# Side-chain swaps in a minibinder against a Heligmosomoides polygyrus protein

The surface covered by this binder is a stretch of short helices and loops, rich in aromatic and aliphatic side chains, with scattered charges and an exposed run of backbone. It belongs to an OB_NTP_bind domain-containing protein from Heligmosomoides polygyrus. All structures and binding effects described here were computed, not measured.

Target sequence: LFPPREPQRDSYSVFGAKFTSVVLEDLQENAVSPQAIENIAALHRSIKALKTKTGRSFSDVCVRTADGCTLHPLAYAFEDEDPVLSAQFLLRYPNLVFSDLVVDNALVFGGVVMQESKKDKNGNGPIESARAVRVFYLLEQSDEAERFAARAESM

The starting binder had 63 residues and three helices: LFVDVDMKEFNRELDKYEKSEQYKDIEKELKDNGEKELLKVFKKLVKKFIFFFLVIKILKKNN

Folding the sequences together gives this model.
């Protein structure tokens, strides 16, 4: 397991909200193989179906917009009709730059092996394999959200 | 907890990224290699990333 025991960067800490994560590891093989990605997508669906002891679900504890619960783009990709294809894109272009914000593959993938090819100026280079994938969920700051996060992490 | 994302700001940020060197480089590579399905994924995920970052920006501003 790859549990987030220490916050290394407080960019995830926002007033009234918190990130929680679930880590999938494949110590012997590759956590980003097509089969591993399908397993992560199934785990994502199980997390969204999860209920706490008091009957609360992800929809009860998420940060909302007009379109519903806010999903990290990686979690959204696992809801897509082809999660393997979405993962393939992210593995090929792991560092996207939006104005002052950079998507950093170290936040999502653990134990990354990059190809020997030259990275571009943004650090983009194809990911060859990874030992772990972290899926983030943006939750409100409440006791029920803490209970949900604990159950999700124990799956 | 509700976050109201300004769709005018979203469209401005999306337009700005679509004019960037990185977007154009990725789009050209995918088009040149005939990867139409991956190109669709690229365009969809860009919108999701920008929307997500605007949510985070609002949460930080209200802190």
């Amino acid at each position: 397991l790859f549990p987030p025991r220490e916050p290394q960067r407080d960019s995830y800490s926002v007033f009234g909200a918190k990130f929680t994560s679930v880590v999938l590891e494949d110590l012997q093989e590759n956590a980003v193989s097509p089969q591993a990605i399908e397993n992560i997508a199934a785990l994502h669906r199980s997390i969204k179906a999860l209920k706490t002891k008091t009957g609360r679900s992800f929809s009860d504890v998420c940060v909302r917009t007009a379109d519903g619960c806010t999903l990290h783009p990686l979690a959204y990709a696992f809801e897509d009709e082809d999660p393997v294809l979405s993962a393939q894109f992210l593995l090929r272009y792991p560092n996207l730059v939006f104005s002052d914000l950079v998507v950093d593959n170290a936040l999502v993938f653990g134990g990354v092996v990059m190809q020997e090819s030259k990275k571009d100026k943004n650090g983009n280079g194809p990911i060859e394999s990874a030992r772990a994938v972290r899926v983030f969920y943006l939750l409100e700051q409440s006791d029920e959200a803490e209970r949900f996060a604990a159950r999700a992490e124990s799956m | 907890l509700f976050v109201d994302v300004d769709m005018k700001e979203f469209n401005r940020e999306l337009d700005k990224y679509e004019k960037s060197e990185q977007y154009k480089d990725i789009e050209k590579e995918l088009k040149d290699n005939g990867e139409k399905e991956l190109l669709k994924v690229f365009k969809k995920l860009v919108k999701k990333f920008i929307f997500f970052f605007l949510v985070i920006k609002i949460l930080k501003k209200n802190n």

Each variant was built on the current lead and compared with it, beginning with the starting design. Swaps always refer to the binder.

1. F49I left computed binding about where it was. In the binder's third helix, F49 had touched target P73, L90, L96, F98 and V103. The smaller isoleucine reached only P73 and F98, so the ring's wider reach seemed dispensable. The swap was not kept.

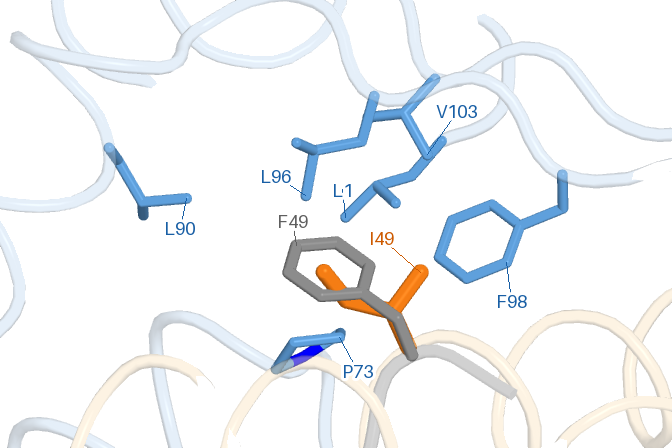
F49I near target P73, L90, L96, F98 and V103, with the old side chain in gray, the new one in orange and target residues in blue. Only one of the repeated predictions is pictured each time, with dashes for its possible hydrogen bonds; the text follows the consensus of the predictions, so the two can differ.

2. K44E made little difference to computed binding and was set aside. The third-helix lysine had rested on target Y76 and formed a salt bridge with D80, while glutamate found no lasting partner. Those contacts apparently contributed little.

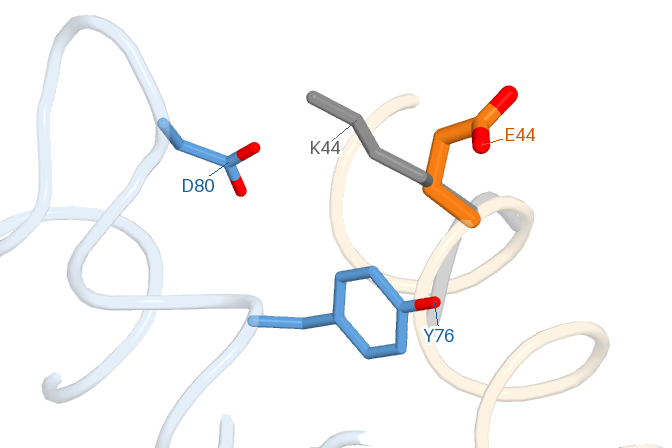
K44E beside target Y76 and D80.

3. With L1Q, computed binding went up, and this variant became the current lead. The binder's first residue stopped touching target V63 but kept its backbone hydrogen bond to R64. Farther off, binder F52 traded target F19 for F15 and L138. A polar residue may suit an exposed chain end, though the contacts offered no clear explanation.

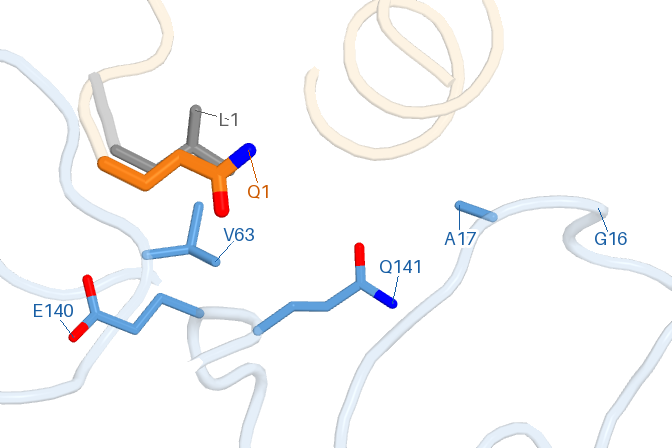
L1Q among target G16, A17, V63, E140 and Q141.

4. E35D held computed binding level, and the lead stayed. In the loop before the binder's third helix, the shorter aspartate preserved glutamate's salt bridge to target R92. Either acid could evidently reach it.

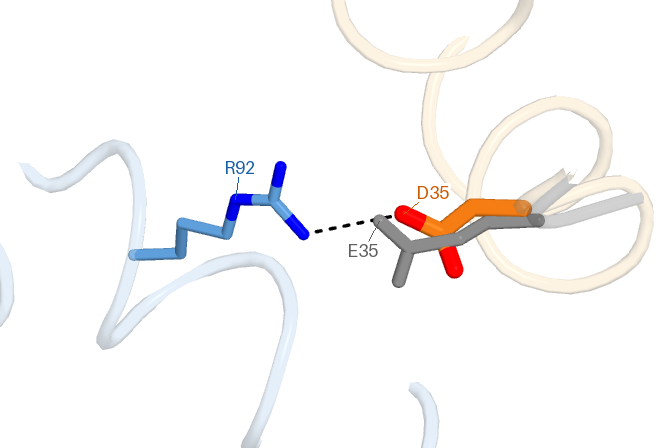
E35D with target R92.

5. Computed binding rose with F42Q, which was carried forward. Both side chains lay against target F89 from the third helix. Binder I26 now touched F89 too, and binder F52 and I56 regained target F19. Removing the ring may have let the helices settle differently, but the cause was uncertain.

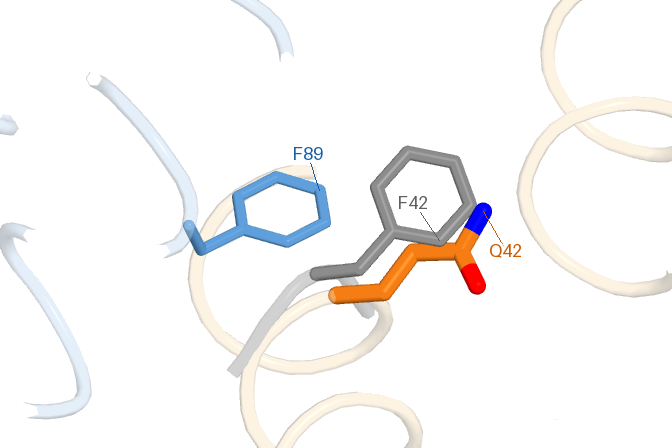
F42Q next to target F89.

6. V41I had no appreciable effect on computed binding and was not adopted. Isoleucine sat against target L85, S86 and F89 just as valine had. This largely hydrophobic patch accepted the extra carbon without offering a new partner.

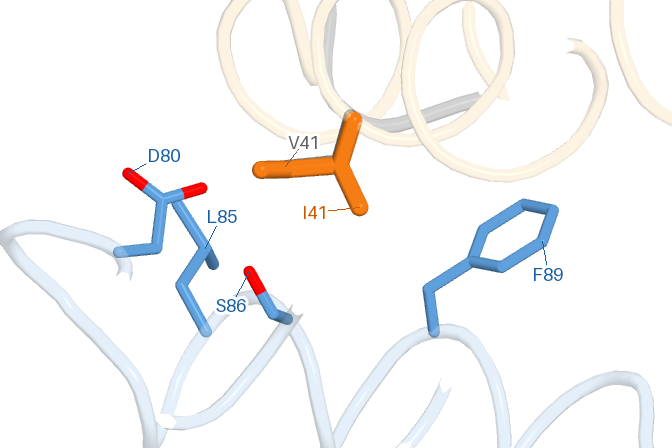
V41I near target D80, L85, S86 and F89.

7. E13I/L30F/L38P/V46I sent computed binding sharply down and was discarded. In the lead, E13 had hydrogen-bonded to target S99, L30 had touched Y93, L38 had met L85 and F89, and V46 had met F98. The variant could not be placed reliably on the target. Proline may have disrupted the third helix, but no swap was tested alone.

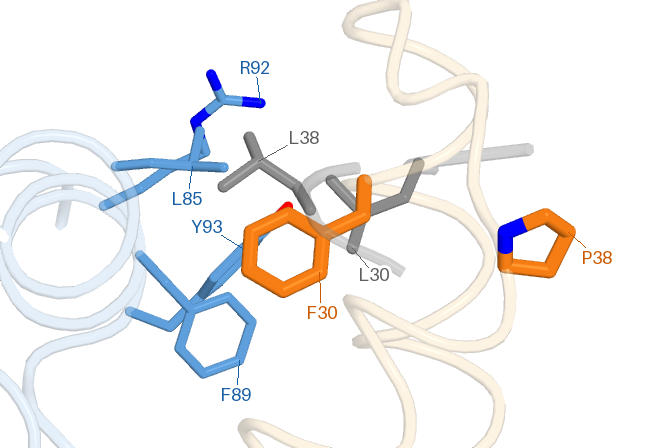
L38P and L30F laid onto the earlier design's pose, near target L85, F89, R92 and Y93.

8. After L45I, computed binding was essentially unchanged, so leucine stayed. This third-helix position kept its contact with target L90 and exchanged A77 for F89. A similarly sized hydrophobic side chain seemed to serve equally well.

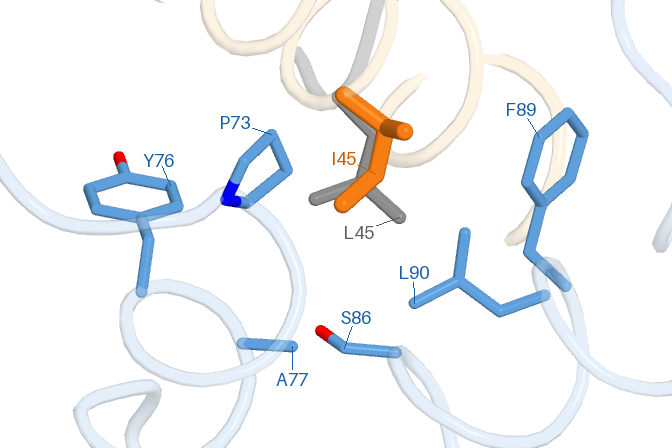
L45I among target P73, Y76, A77, S86, F89 and L90.

9. F2Y did not shift computed binding and was left behind. Both rings, on the binder's N-terminal tail, lay along target R64, T65 and A66. Tyrosine added a hydrogen bond to the A66 backbone, perhaps merely replacing one that water could supply.

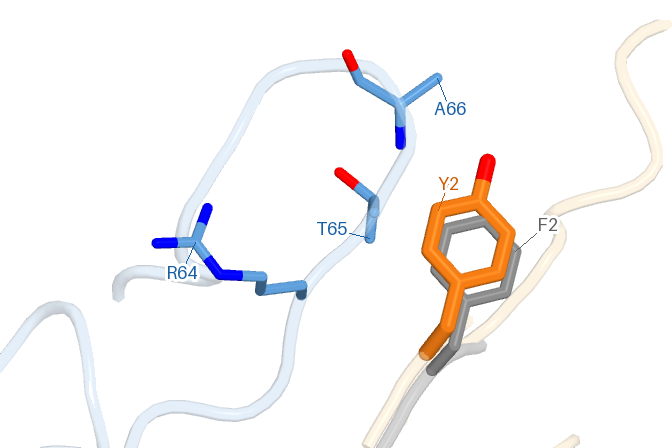
F2Y alongside target R64, T65 and A66.

10. E37K/L38F/V41I/Q42F gave much the same computed binding as the lead, which remained in place. Along the third helix, K37 leaned on target L85, which glutamate had only grazed, and F38 added Q88 and R92 to leucine's L85 and F89. Positions 41 and 42 kept their partners. Restoring F42 may have offset gains elsewhere, but the effects could not be separated.

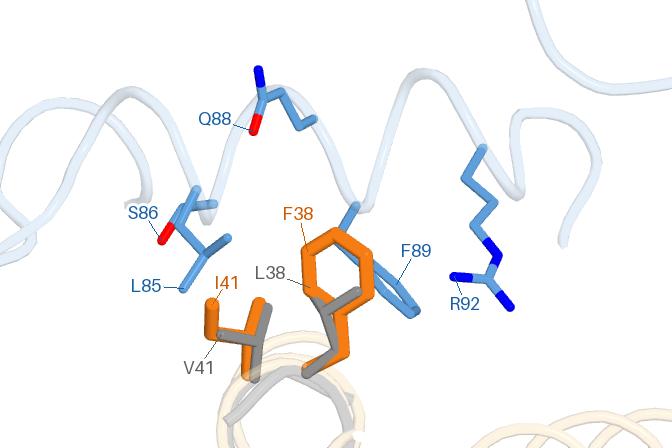
L38F and V41I near target L85, S86, Q88, F89 and R92.

11. Y17F/Q22Y/V41I/F49I raised computed binding and became the current lead. In the first helix, position 17 moved from target F98 to L96. In the second, Y22 lay against target N95 and L96, giving up glutamine's hydrogen bonds to the N95 and V97 backbone. I41 kept valine's partners, while I49 retained target P73 and traded L90, F98 and V103 for L96 and V97. Hydrophobic packing gathered around L96 may explain the gain. V41I and F49I had each been neutral alone, and no single swap could take the credit.

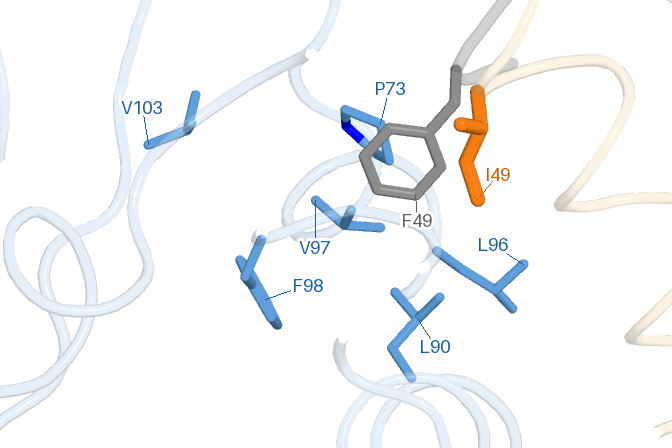
F49I among target P73, L90, L96, V97, F98 and V103.

12. E29D kept computed binding steady and was not retained. On the second helix, glutamate had both hydrogen-bonded to target Y93 and rested against it. Aspartate kept only the hydrogen bond, which appeared to be enough.

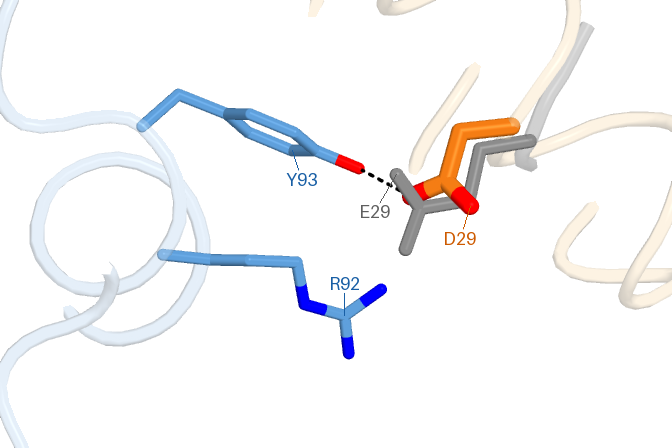
E29D beside target R92 and Y93.

13. Computed binding went down with E29V, and the swap was dropped. Valine could not make the hydrogen bond and only brushed target Y93, with which binder L30 also lost contact. Together with the aspartate result, this suggested that a hydrogen-bonding side chain helps hold the second helix against that tyrosine.

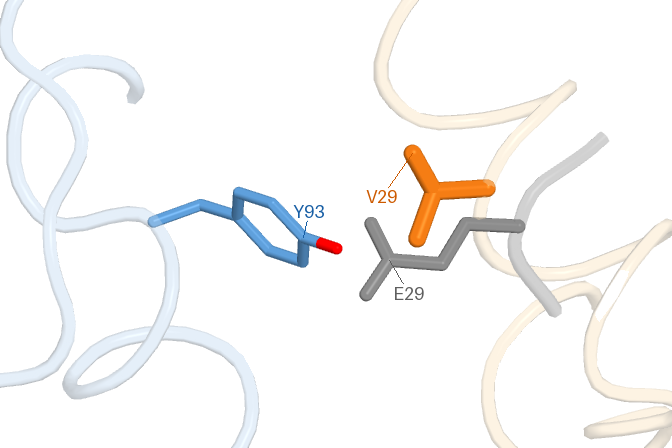
E29V beside target Y93.

14. L45R drove computed binding far down and was rejected. Leucine had nestled among target A77, S86, F89 and L90. Arginine kept F89 and L90, and added contact with Y76, a hydrogen bond to its backbone and a salt bridge to D80. Those bonds probably could not repay the cost of burying a charge in a hydrophobic pocket.

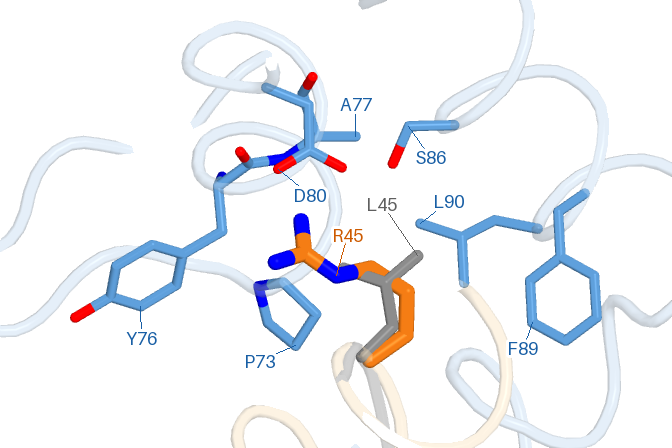
L45R among target P73, Y76, A77, D80, S86, F89 and L90.

15. With E35R, computed binding fell steeply, and the lead was unchanged. The loop lost its salt bridge to target R92, and the new arginine only skimmed L85. Binder E29 paired with R92 instead, without rescuing the variant. Since aspartate had been tolerated, the lost negative charge and repulsion from R92 were likely causes.

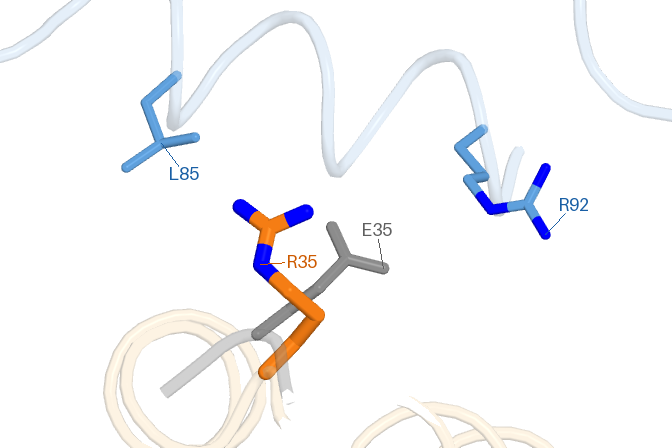
E35R near target L85 and R92.

16. F51H lifted computed binding and was taken into the lead. Like phenylalanine, histidine rested on target T65 from the third helix, and binder N63 gained a contact with target A17. A smaller, more polar ring may suit the threonine's surroundings, though no new hydrogen bond appeared to support that idea.

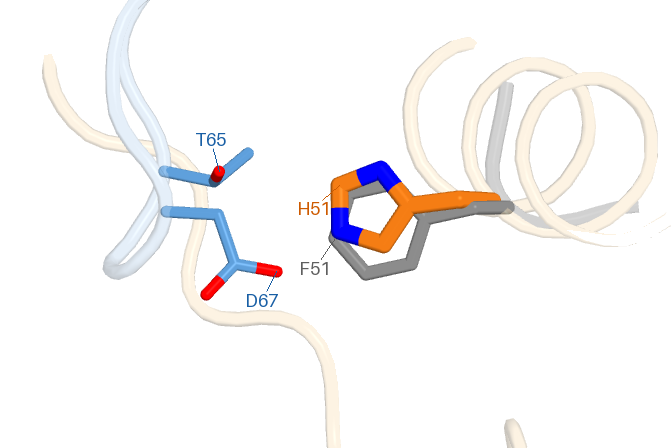
F51H near target T65 and D67.

17. F52L left computed binding roughly flat and was not carried forward. The third-helix phenylalanine had spanned target T70, L71, H72, P73, V102 and L138, whereas leucine reached only P73 and V102. Binder K60 picked up target F15, but the contacts did not explain why losing so much packing cost so little.

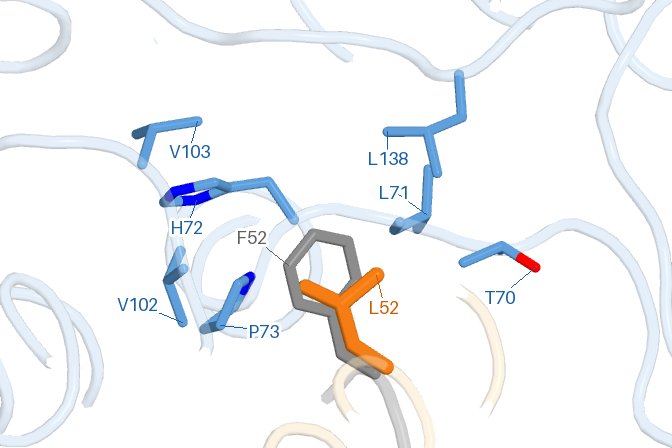
F52L among target T70, L71, H72, P73, V102, V103 and L138.

18. Under Y22F/E35I/K44R/L45V, computed binding dropped a long way, and the lead stood. F22 kept target L96 but exchanged N95 for N122, and R44 preserved the salt bridge to D80. I35 touched target R92 without pairing with its charge, while V45 kept F89 and L90 but lost Y76, A77 and S86. The missing acid and an underfilled pocket were plausible causes, though neither was isolated.

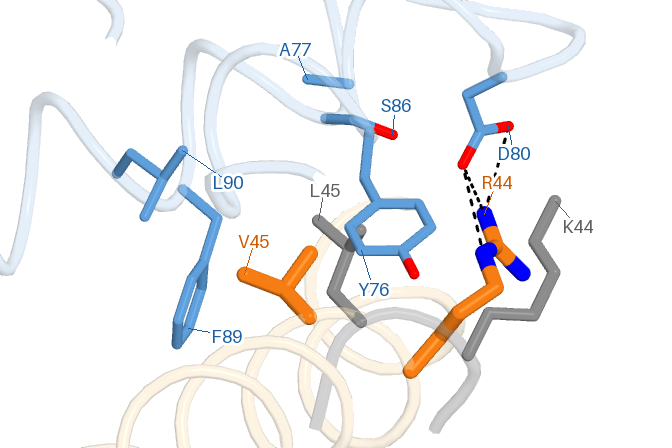
L45V and K44R near target Y76, A77, D80, S86, F89 and L90.

The best design overall was variant 16, which carried L1Q/Y17F/Q22Y/V41I/F42Q/F49I/F51H. Its computed binding was far above that of the starting design, and its interface was predicted with confidence.

Final sequence: QFVDVDMKEFNRELDKFEKSEYYKDIEKELKDNGEKELLKIQKKLVKKIIHFFLVIKILKKNN

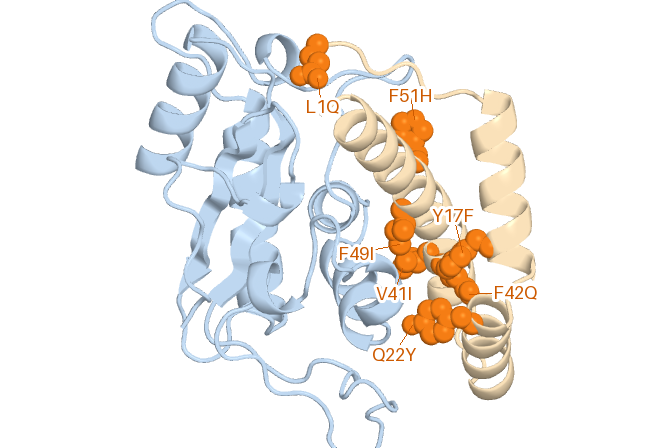
The final complex, with the target in pale blue, the binder in pale orange and side chains that differ from the start as orange spheres.

For this target, the predictions favored a hydrophobic face on the binder's third helix, with positions 38, 41 and 45 covering target L85, F89 and L90. Position 45 suited leucine or isoleucine. Binder F17, Y22 and I49 around target L96 were favored as a set with I41. Position 52 accepted phenylalanine or leucine near target P73, and the tail held its backbone hydrogen bonds to target R64 in the final design.

Among polar contacts, the predictions favored an acid at binder 35 facing target R92 and an acid at 29 hydrogen-bonding to target Y93, while the salt bridge from binder 44 was dispensable. Glutamine at 1 and 42 and histidine at 51 were preferred to the original hydrophobic residues. The clearest things to avoid were arginine at 35 or 45 and valine at 29, with proline at 38 and valine at 45 suspect only as parts of larger changes.